Substitutions in an antibody Fv against a RelE/ParE family toxin

The target is a type II toxin-antitoxin system RelE/ParE family toxin from Myxococcia.

Target sequence: MNPDAVEFTTSARVELDETLEYIAARNPDAATRLRVAIGATLATLAAPHPRVDGPTARLSTGIPCRQRFVHPVTLYYDRAPGLVLVLHVWHHAREPIAR

Starting Fv, with heavy (HC) and light (LC) chains each numbered sequentially: VH: QVQLVQSGAEVKKPGSSVKVSCKASGGTLNGGEIGWVRQAPGQGLEWVGSVFAFLGATNYARKFQGRVTITADKSSNIAYMELTSLRFEDTAVYYCARTRNGIDPETGELGGIAMDVWGQGTTVTVSS VL: QSALTQPPSASGSPGQSVTISCTGTYNDIGSGNYVSWYQQHAGKVPKLMIFEVSKRPSGVPDRFSGSKSGNTASLTVSGLQAEDEADYYCSSLNTKTFRFVFGGGTKLTVL

Backbone model:
């Protein structure tokens, strides 16, 4: 079995990059560790087995999704056949975008 | 590996509409964004808009809001751009292009945000 | 009207270096790293040469390089060759609207 593709919406990619830059300005090593941890987490979600999804959530827009915490951010994602789609990346120092 | 094949040339009258198709093969539209870029004769590239196929989410250049509709049919793997109220200055080659925005599943490295695969272009001529 | 400003033309002799500029707003260029450069030979479809300011896709020669400073991005073509004669377009993603924008294009002539 092939792993799922992992894609970001354009807004989620910008959120990720801005979060990493924010952290890197204060602690470059922490930003590197987070980037590696996010990559590893997404690879786990994309793996064919076992599929262990995070808890359900809703974005502030009402869109249903799943969430996965990768300290200090939460990844908000959804699934389609062969795809893990990251919808938002949220740094906990900001206002919540999901419930 | 993904290829984008567009529909054939169109000749249209002012005030009419055109709908250009862009079919992906060797991959799926679901994993990316399909953008539309046009080039009038002797002119530069101009971004028209895009659709993220899985969500159906669109984003249009200001210049085209109200006249353009970009859609994707996930089941057929075809994206469409429809431009209405055609004017002479809409005469151009219309390209579709795919933006990848994912990770390498083996390394975890982020892909670039760029139009890396282009369709062959569809010439739309608006004349009386 | 293009959102990004490029010089309309540039030229150099074989073996020289040429730099093409691309200037936008803070939200177009300064705030993120989403600048791309496209090469278009006459009658051909555009080809991606540089993405993420300075990265090259596989198969693009290393004599093509990119950079940015503030709100201005640059494409440098070193060791200029006849086949480099083409139109070059910069593009970026606006970080507030998530819209792509293009420069007006630069016709590079190899003398």
């Amino acid at each position: 079995m092939n792993p799922d593709a992992v894609e970001f919406t354009t807004s989620a990619r910008v959120e990720l990059d801005e979060t990493l830059e924010y952290i890197a300005a204060r602690n470059p090593d922490a930003a590197t560790r987070l980037r590696v941890a996010i990559g590893a987490t997404l690879a786990t979600l994309a793996a064919p087995h076992p599929r262990v999804d995070g808890p359900t959530a809703r974005l502030s827009t009402g869109i249903p999704c799943r969430q996965r915490f990768v300290h200090p951010v939460t990844l908000y994602y959804d699934r389609a056949p062969g795809l893990v789609l990251v919808l938002h990346v949220w740094h906990h120092a900001r206002e919540p975008i999901a419930r | 590996q993904v290829q984008l094949v567009q529909s054939g040339a169109e000749v249209k009258k002012p005030g009419s509409s055109v709908k250009v198709s862009c079919k992906a093969s060797g991959g799926t539209l679901n994993g990316g964004e399909i953008g539309w870029v046009r080039q009038a004769p002797g002119q530069g590239l101009e971004w028209v808009g895009s659709v993220f196929a899985f969500l159906g989410a669109t984003n249009y250049a200001r210049k085209f809001q109200g006249r353009v509709t970009i859609t994707a049919d996930k089941s057929s793997n075809i994206a469409y751009m429809e431009l209405t109220s055609l004017r002479f200055e809409d005469t151009a080659v219309y390209y579709c292009a795919r933006t990848r925005n994912g990770i390498d599943p083996e390394t975890g490295e982020l892909g670039g945000i760029a139009m890396d695969v282009w369709g062959q272009g569809t010439t739309v001529t608006v004349s009386s | 009207q293009s959102a990004l400003t490029q010089p309309p033309s540039a030229s150099g002799s074989p073996g020289q270096s040429v730099t093409i500029s691309c200037t936008g707003t803070y939200n177009d260029i300064g705030s993120g790293n989403y600048v791309s450069w496209y090469q278009q030979h006459a009658g051909k479809v555009p080809k991606l040469m540089i993405f993420e300011v300075s990265k090259r896709p596989s198969g693009v020669p290393d004599r093509f390089s990119g950079s940015k400073s503030g709100n201005t991005a640059s494409l440098t073509v070193s060791g200029l060759q006849a086949e480099d004669e083409a139109d070059y377009y910069c593009s970026s993603l606006n970080t507030k609207t998530f819209r792509f924008v293009f420069g007006g294009g630069t016709k590079l002539t190899v003398l």

All structures and binding effects described here are computed, not measured.

LC Gly32Leu, in CDR-L1, is predicted to improve binding greatly and becomes the current lead. Glycine makes no lasting target contact, whereas leucine rests against target Asp17 and Glu18. The gain probably comes from covering the hydrocarbon portions of these acidic helix residues.

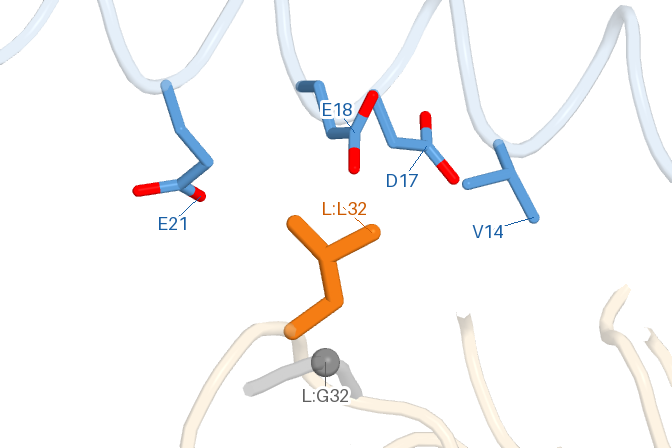
LC Gly32Leu, with the old residue gray, the new one orange, and target Val14, Asp17, Glu18 and Glu21 blue. These views use one predicted model apiece and draw its polar contacts as dashes; some don't hold up in repeat predictions, and the text doesn't count them.

HC Phe54Tyr + Gly111Ile is favored by the calculation, and both substitutions are carried forward. Either ring at CDR-H2 position 54 lies against target Ala80, Leu83 and Leu85, while CDR-H3 residue 111 keeps its backbone hydrogen bond to target Arg13. These unchanged contacts do not explain the gain.

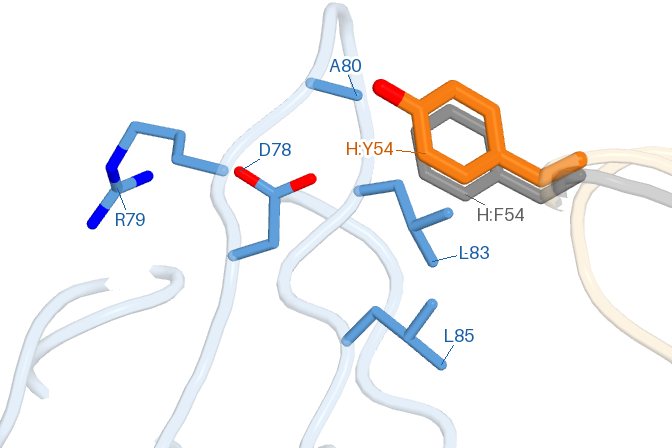
HC Phe54Tyr beside target Asp78, Ala80, Leu83 and Leu85.

HC Gly108Glu leaves predicted binding about the same and is not adopted. The CDR-H3 glycine grazes target Gly39, while glutamate reaches target Ala43, a nonpolar neighbor that offers its charge no partner.

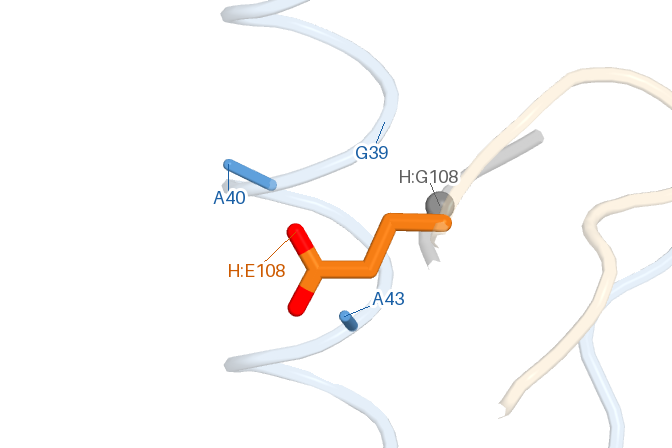
HC Gly108Glu near target Gly39, Ala40 and Ala43.

HC Gly31Ala + Ile103Phe is neutral in the calculation, so the current lead stands. Alanine firms up a marginal CDR-H1 contact with target Glu7. In CDR-H3, phenylalanine retains isoleucine's contacts with target Val6, Leu42 and Ala43 and adds Gly39. HC Pro105 gains contacts too, but HC Leu110 loses target Arg35, possibly offsetting the additions.

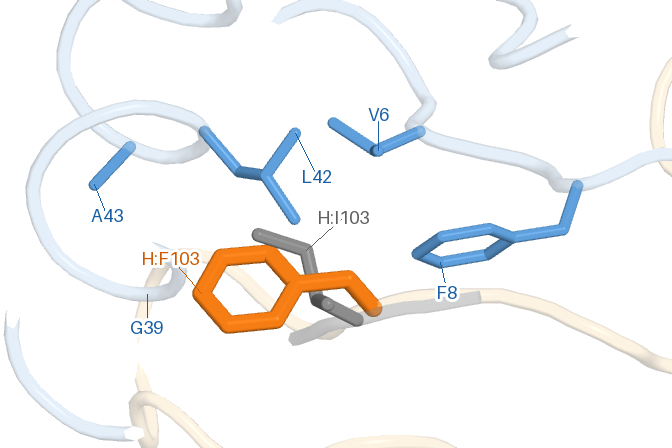
HC Ile103Phe among target Val6, Gly39, Leu42 and Ala43.

HC Ile103Val has no appreciable predicted effect and is set aside. Valine preserves the backbone hydrogen bond with target Val6 and the packing against Val6 and Leu42, exchanging Ala43 for Phe8. This nonpolar patch seems to accept hydrophobic side chains of several sizes.

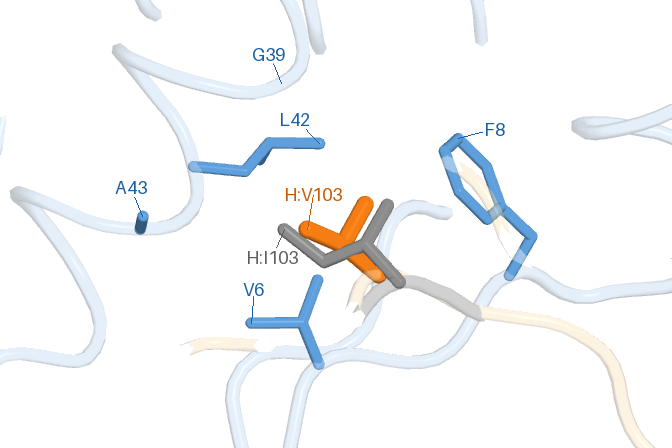
HC Ile103Val among target Val6, Phe8, Leu42 and Ala43.

With HC Asn101Ile + HC Ile103Phe + LC Thr95Ile + LC Phe98Tyr, computed binding holds steady and the current lead remains. HC Ile101, in CDR-H3, gains target Thr10 but loses asparagine's side-chain hydrogen bond to the target Phe8 backbone. HC Phe103 again adds target Gly39. In CDR-L3, Ile95 closes on target Val14, and Tyr98 keeps phenylalanine's contacts. Extra packing may balance the lost bond.

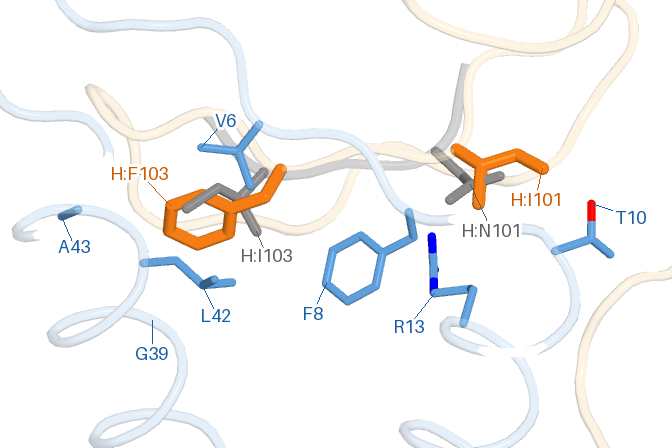
HC Asn101Ile + Ile103Phe with target Val6, Phe8, Thr10 and Gly39.

HC Gly32Ser + Asn101Gly + Leu110Trp + Ile111Leu is neither favored nor disfavored by the calculation and is not kept. Tryptophan extends leucine's contacts with target Phe8, Arg13, Leu16 and Arg35 to Ile38 and Gly39, but HC Gly101 gives up packing and hydrogen bonds with target Phe8. These effects may cancel. HC Ser32 loses a faint contact with target Glu7, and HC Leu111 retains the backbone bond to target Arg13.

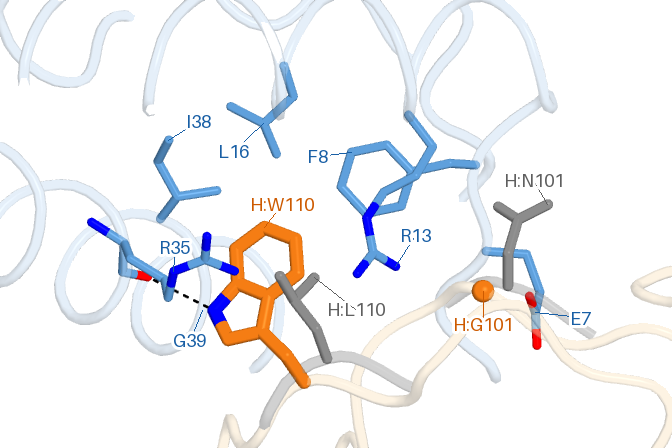
HC Leu110Trp + Asn101Gly with target Phe8, Arg13, Arg35 and Ile38.

LC Phe98Leu is predicted to bind much like the current lead, which stays. Both side chains cover target Thr10, Ser11 and Val14, suggesting that this helical surface does not require an aromatic ring.

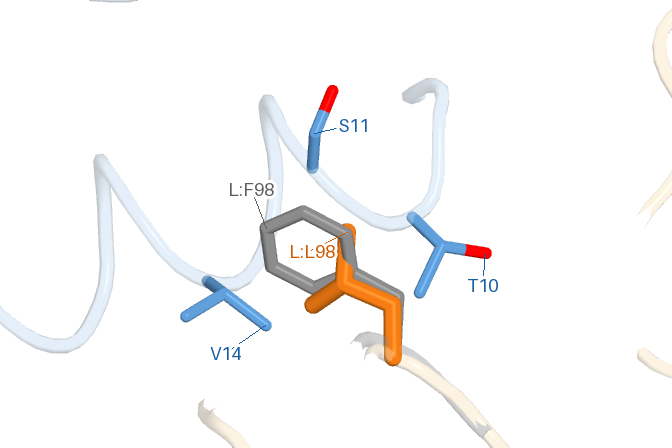
LC Phe98Leu against target Thr10, Ser11 and Val14.

HC Leu110Phe + LC Tyr34Leu makes little computed difference and is dropped. Phenylalanine keeps target Phe8, Leu16 and Arg35 but loses Arg13. LC Tyr34 lies against target Val14 and Asp17 and hydrogen-bonds to the latter, whereas leucine only brushes Arg13 and Asp17. LC Leu32 picks up target Val14, perhaps compensating.

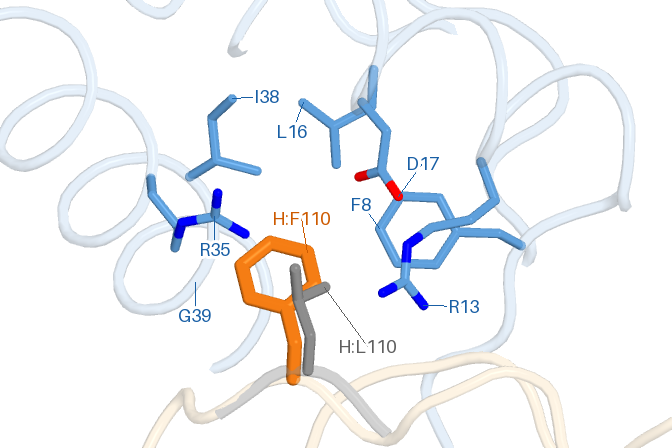
HC Leu110Phe among target Phe8, Arg13, Leu16 and Arg35.

HC Asn101Trp comes out level in the calculation and is not retained. Tryptophan forfeits the hydrogen bonds to target Phe8 but still contacts Phe8 and Arg13 and adds Thr10, which LC Leu93 releases. New backbone bonds, from HC Trp101 to target Arg13 and HC Gly102 to target Glu7, may make up the difference.

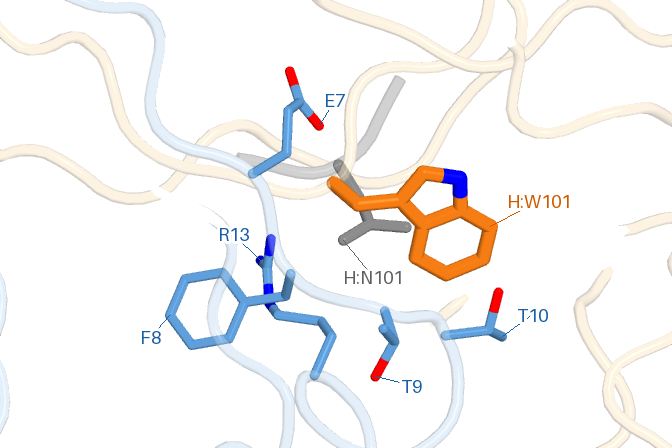
HC Asn101Trp beside target Glu7, Phe8, Thr10 and Arg13.

HC Arg100His + LC Leu32Lys is predicted to impair binding severely and is rejected. In CDR-H3, histidine replaces a salt bridge to target Glu7 with a hydrogen bond. Lysine keeps target Glu18 and forms a salt bridge with Glu21, but leaves Asp17. The new ion pair apparently cannot repay the lost one and the lost nonpolar cover, although neither substitution is tested alone.

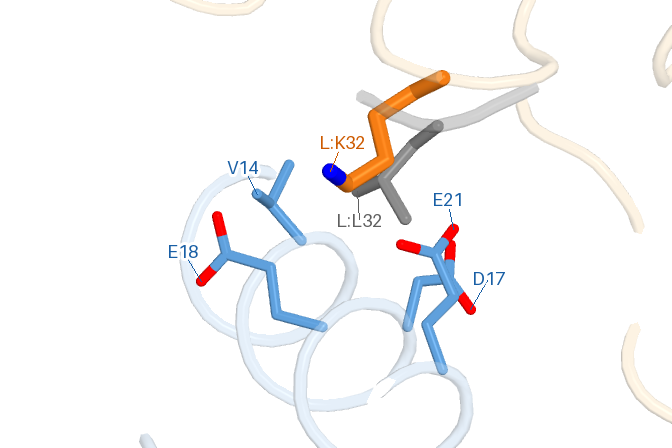
LC Leu32Lys facing target Asp17, Glu18 and Glu21.

HC Asn101Ala + HC Gly108Arg + LC Leu32Thr + LC Thr95Ile is disfavored by the calculation and discarded. Alanine lacks the side-chain bond to target Phe8, arginine skims target Ala43, and isoleucine meets target Val14. Threonine loses leucine's hold on target Asp17 and Glu18, a plausible cause given the earlier glycine comparison. However, HC Leu110 also loses target Arg35, and LC Glu52 approaches the like-charged target Asp17.

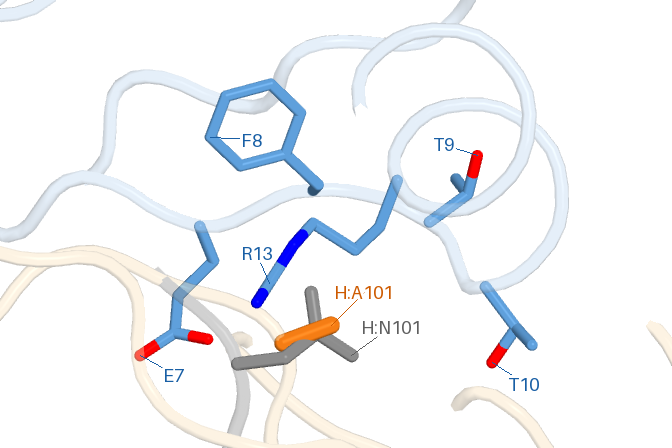
HC Asn101Ala beside target Glu7, Phe8 and Arg13.

HC Phe52Leu + Ile103Val + Pro105Val + Gly108Glu is predicted to improve binding, and this candidate becomes the current lead. CDR-H2 residue 52 shifts from target Leu85 to Thr9. HC Val103 trades target Ala43 for Phe8 and Gly39, HC Glu108 settles against target Ala40 and Ala43, and HC Val105 keeps proline's contact with target Pro3. Since the substitutions at 103 and 108 are individually neutral, the gain presumably involves the other two or the combination.

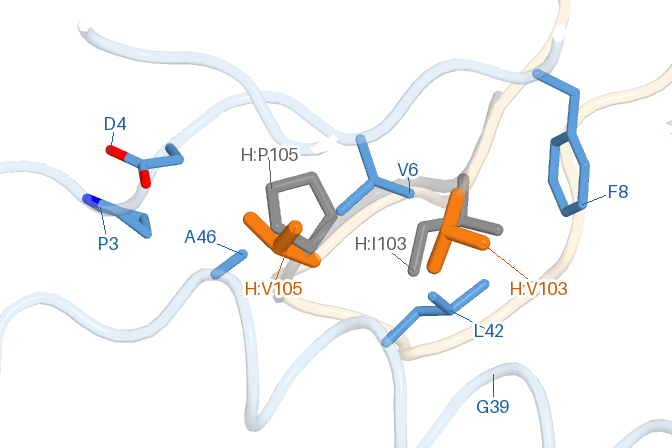
HC Ile103Val + Pro105Val with target Pro3, Val6, Phe8 and Leu42.

HC Arg100Asn + HC Leu110Tyr + HC Ile113Asp + LC Phe98Ile is strongly disfavored by the calculation and is not adopted. Tyrosine adds hydrogen bonds to the backbone of target Arg35 and Gly39, but aspartate abandons isoleucine's packing against target Arg13, and LC Ile98 loses target Ser11. HC residue 100 only grazes target Glu7 before and after. HC Tyr54, Leu55 and Asn101 each lose a contact as well, so the penalty may be distributed.

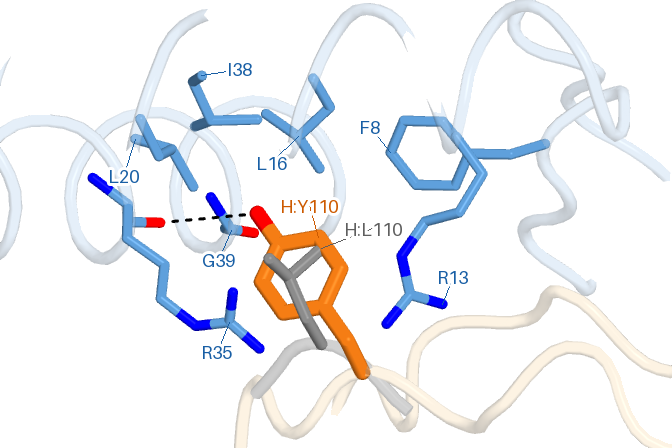
HC Leu110Tyr among target Phe8, Leu16, Arg35 and Gly39.

For HC Asn30Pro + Leu52Tyr + Leu55Met + Gly112Asp, predicted binding is essentially unchanged, and the current lead is kept. Aspartate forms a salt bridge with target Arg35, where glycine merely brushes Arg13. Perhaps offsetting this, proline removes a hydrogen bond to the target Pro81 backbone, and tyrosine exchanges target Thr9 for a glancing contact with Leu85. Methionine, like leucine, rests on target Leu85.

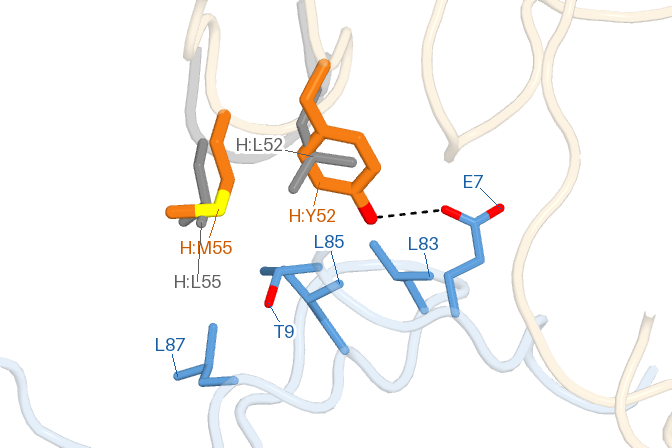
HC Leu52Tyr + Leu55Met near target Thr9, Leu85 and Leu87.

HC Tyr54Val + LC Leu32Met roughly matches the current lead in the calculation and does not replace it. Valine keeps target Leu83 but loses Ala80, Leu85 and Asp78, including tyrosine's hydrogen bond to Asp78. Methionine reproduces leucine's contacts, here target Asp17, Glu18 and Glu21. The contacts do not explain why removing the ring is tolerated.

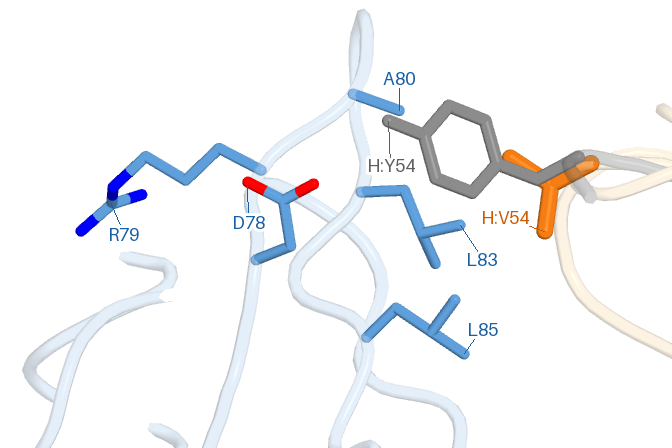
HC Tyr54Val beside target Asp78, Ala80, Leu83 and Leu85.

The best design combines LC Gly32Leu with HC Phe52Leu + Phe54Tyr + Ile103Val + Pro105Val + Gly108Glu + Gly111Ile. It is predicted to bind far better than the starting Fv, with a confidently modelled interface.

Final sequence: VH: QVQLVQSGAEVKKPGSSVKVSCKASGGTLNGGEIGWVRQAPGQGLEWVGSVLAYLGATNYARKFQGRVTITADKSSNIAYMELTSLRFEDTAVYYCARTRNGVDVETEELIGIAMDVWGQGTTVTVSS VL: QSALTQPPSASGSPGQSVTISCTGTYNDIGSLNYVSWYQQHAGKVPKLMIFEVSKRPSGVPDRFSGSKSGNTASLTVSGLQAEDEADYYCSSLNTKTFRFVFGGGTKLTVL

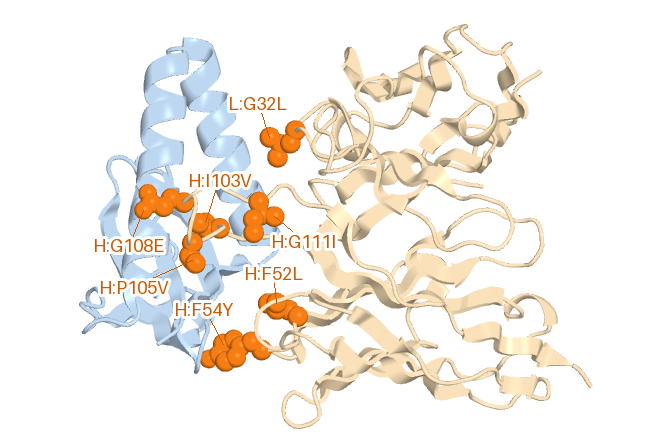
The final complex, with the target pale blue, the Fv pale orange and the substituted side chains as orange spheres.

Against this target, the predictions most clearly favor a sizeable nonpolar side chain at LC 32, leucine or possibly methionine, covering target Asp17, Glu18 and Glu21. In CDR-H3, the favored designs pair the backbones of HC 101 and 103 with target Phe8 and Val6. They also place hydrophobic residues at HC 103 against target Val6 and Leu42, at HC 110 against target Phe8 and Leu16, and at HC 113 against target Arg13. Largely nonpolar side chains at HC 54 and 55 cover target Leu83 and Leu85, and those at LC 34 and 98 cover the helix around target Val14, with latitude in size.

The calculation disfavors glycine at LC 32. Candidates with threonine or lysine there, a replacement for HC Arg100, or aspartate at HC 113 also fare worse, although those substitutions appear only in combinations. Extra bulk, hydrogen bonds or salt bridges bring no reliable predicted gain when existing contacts are lost alongside them.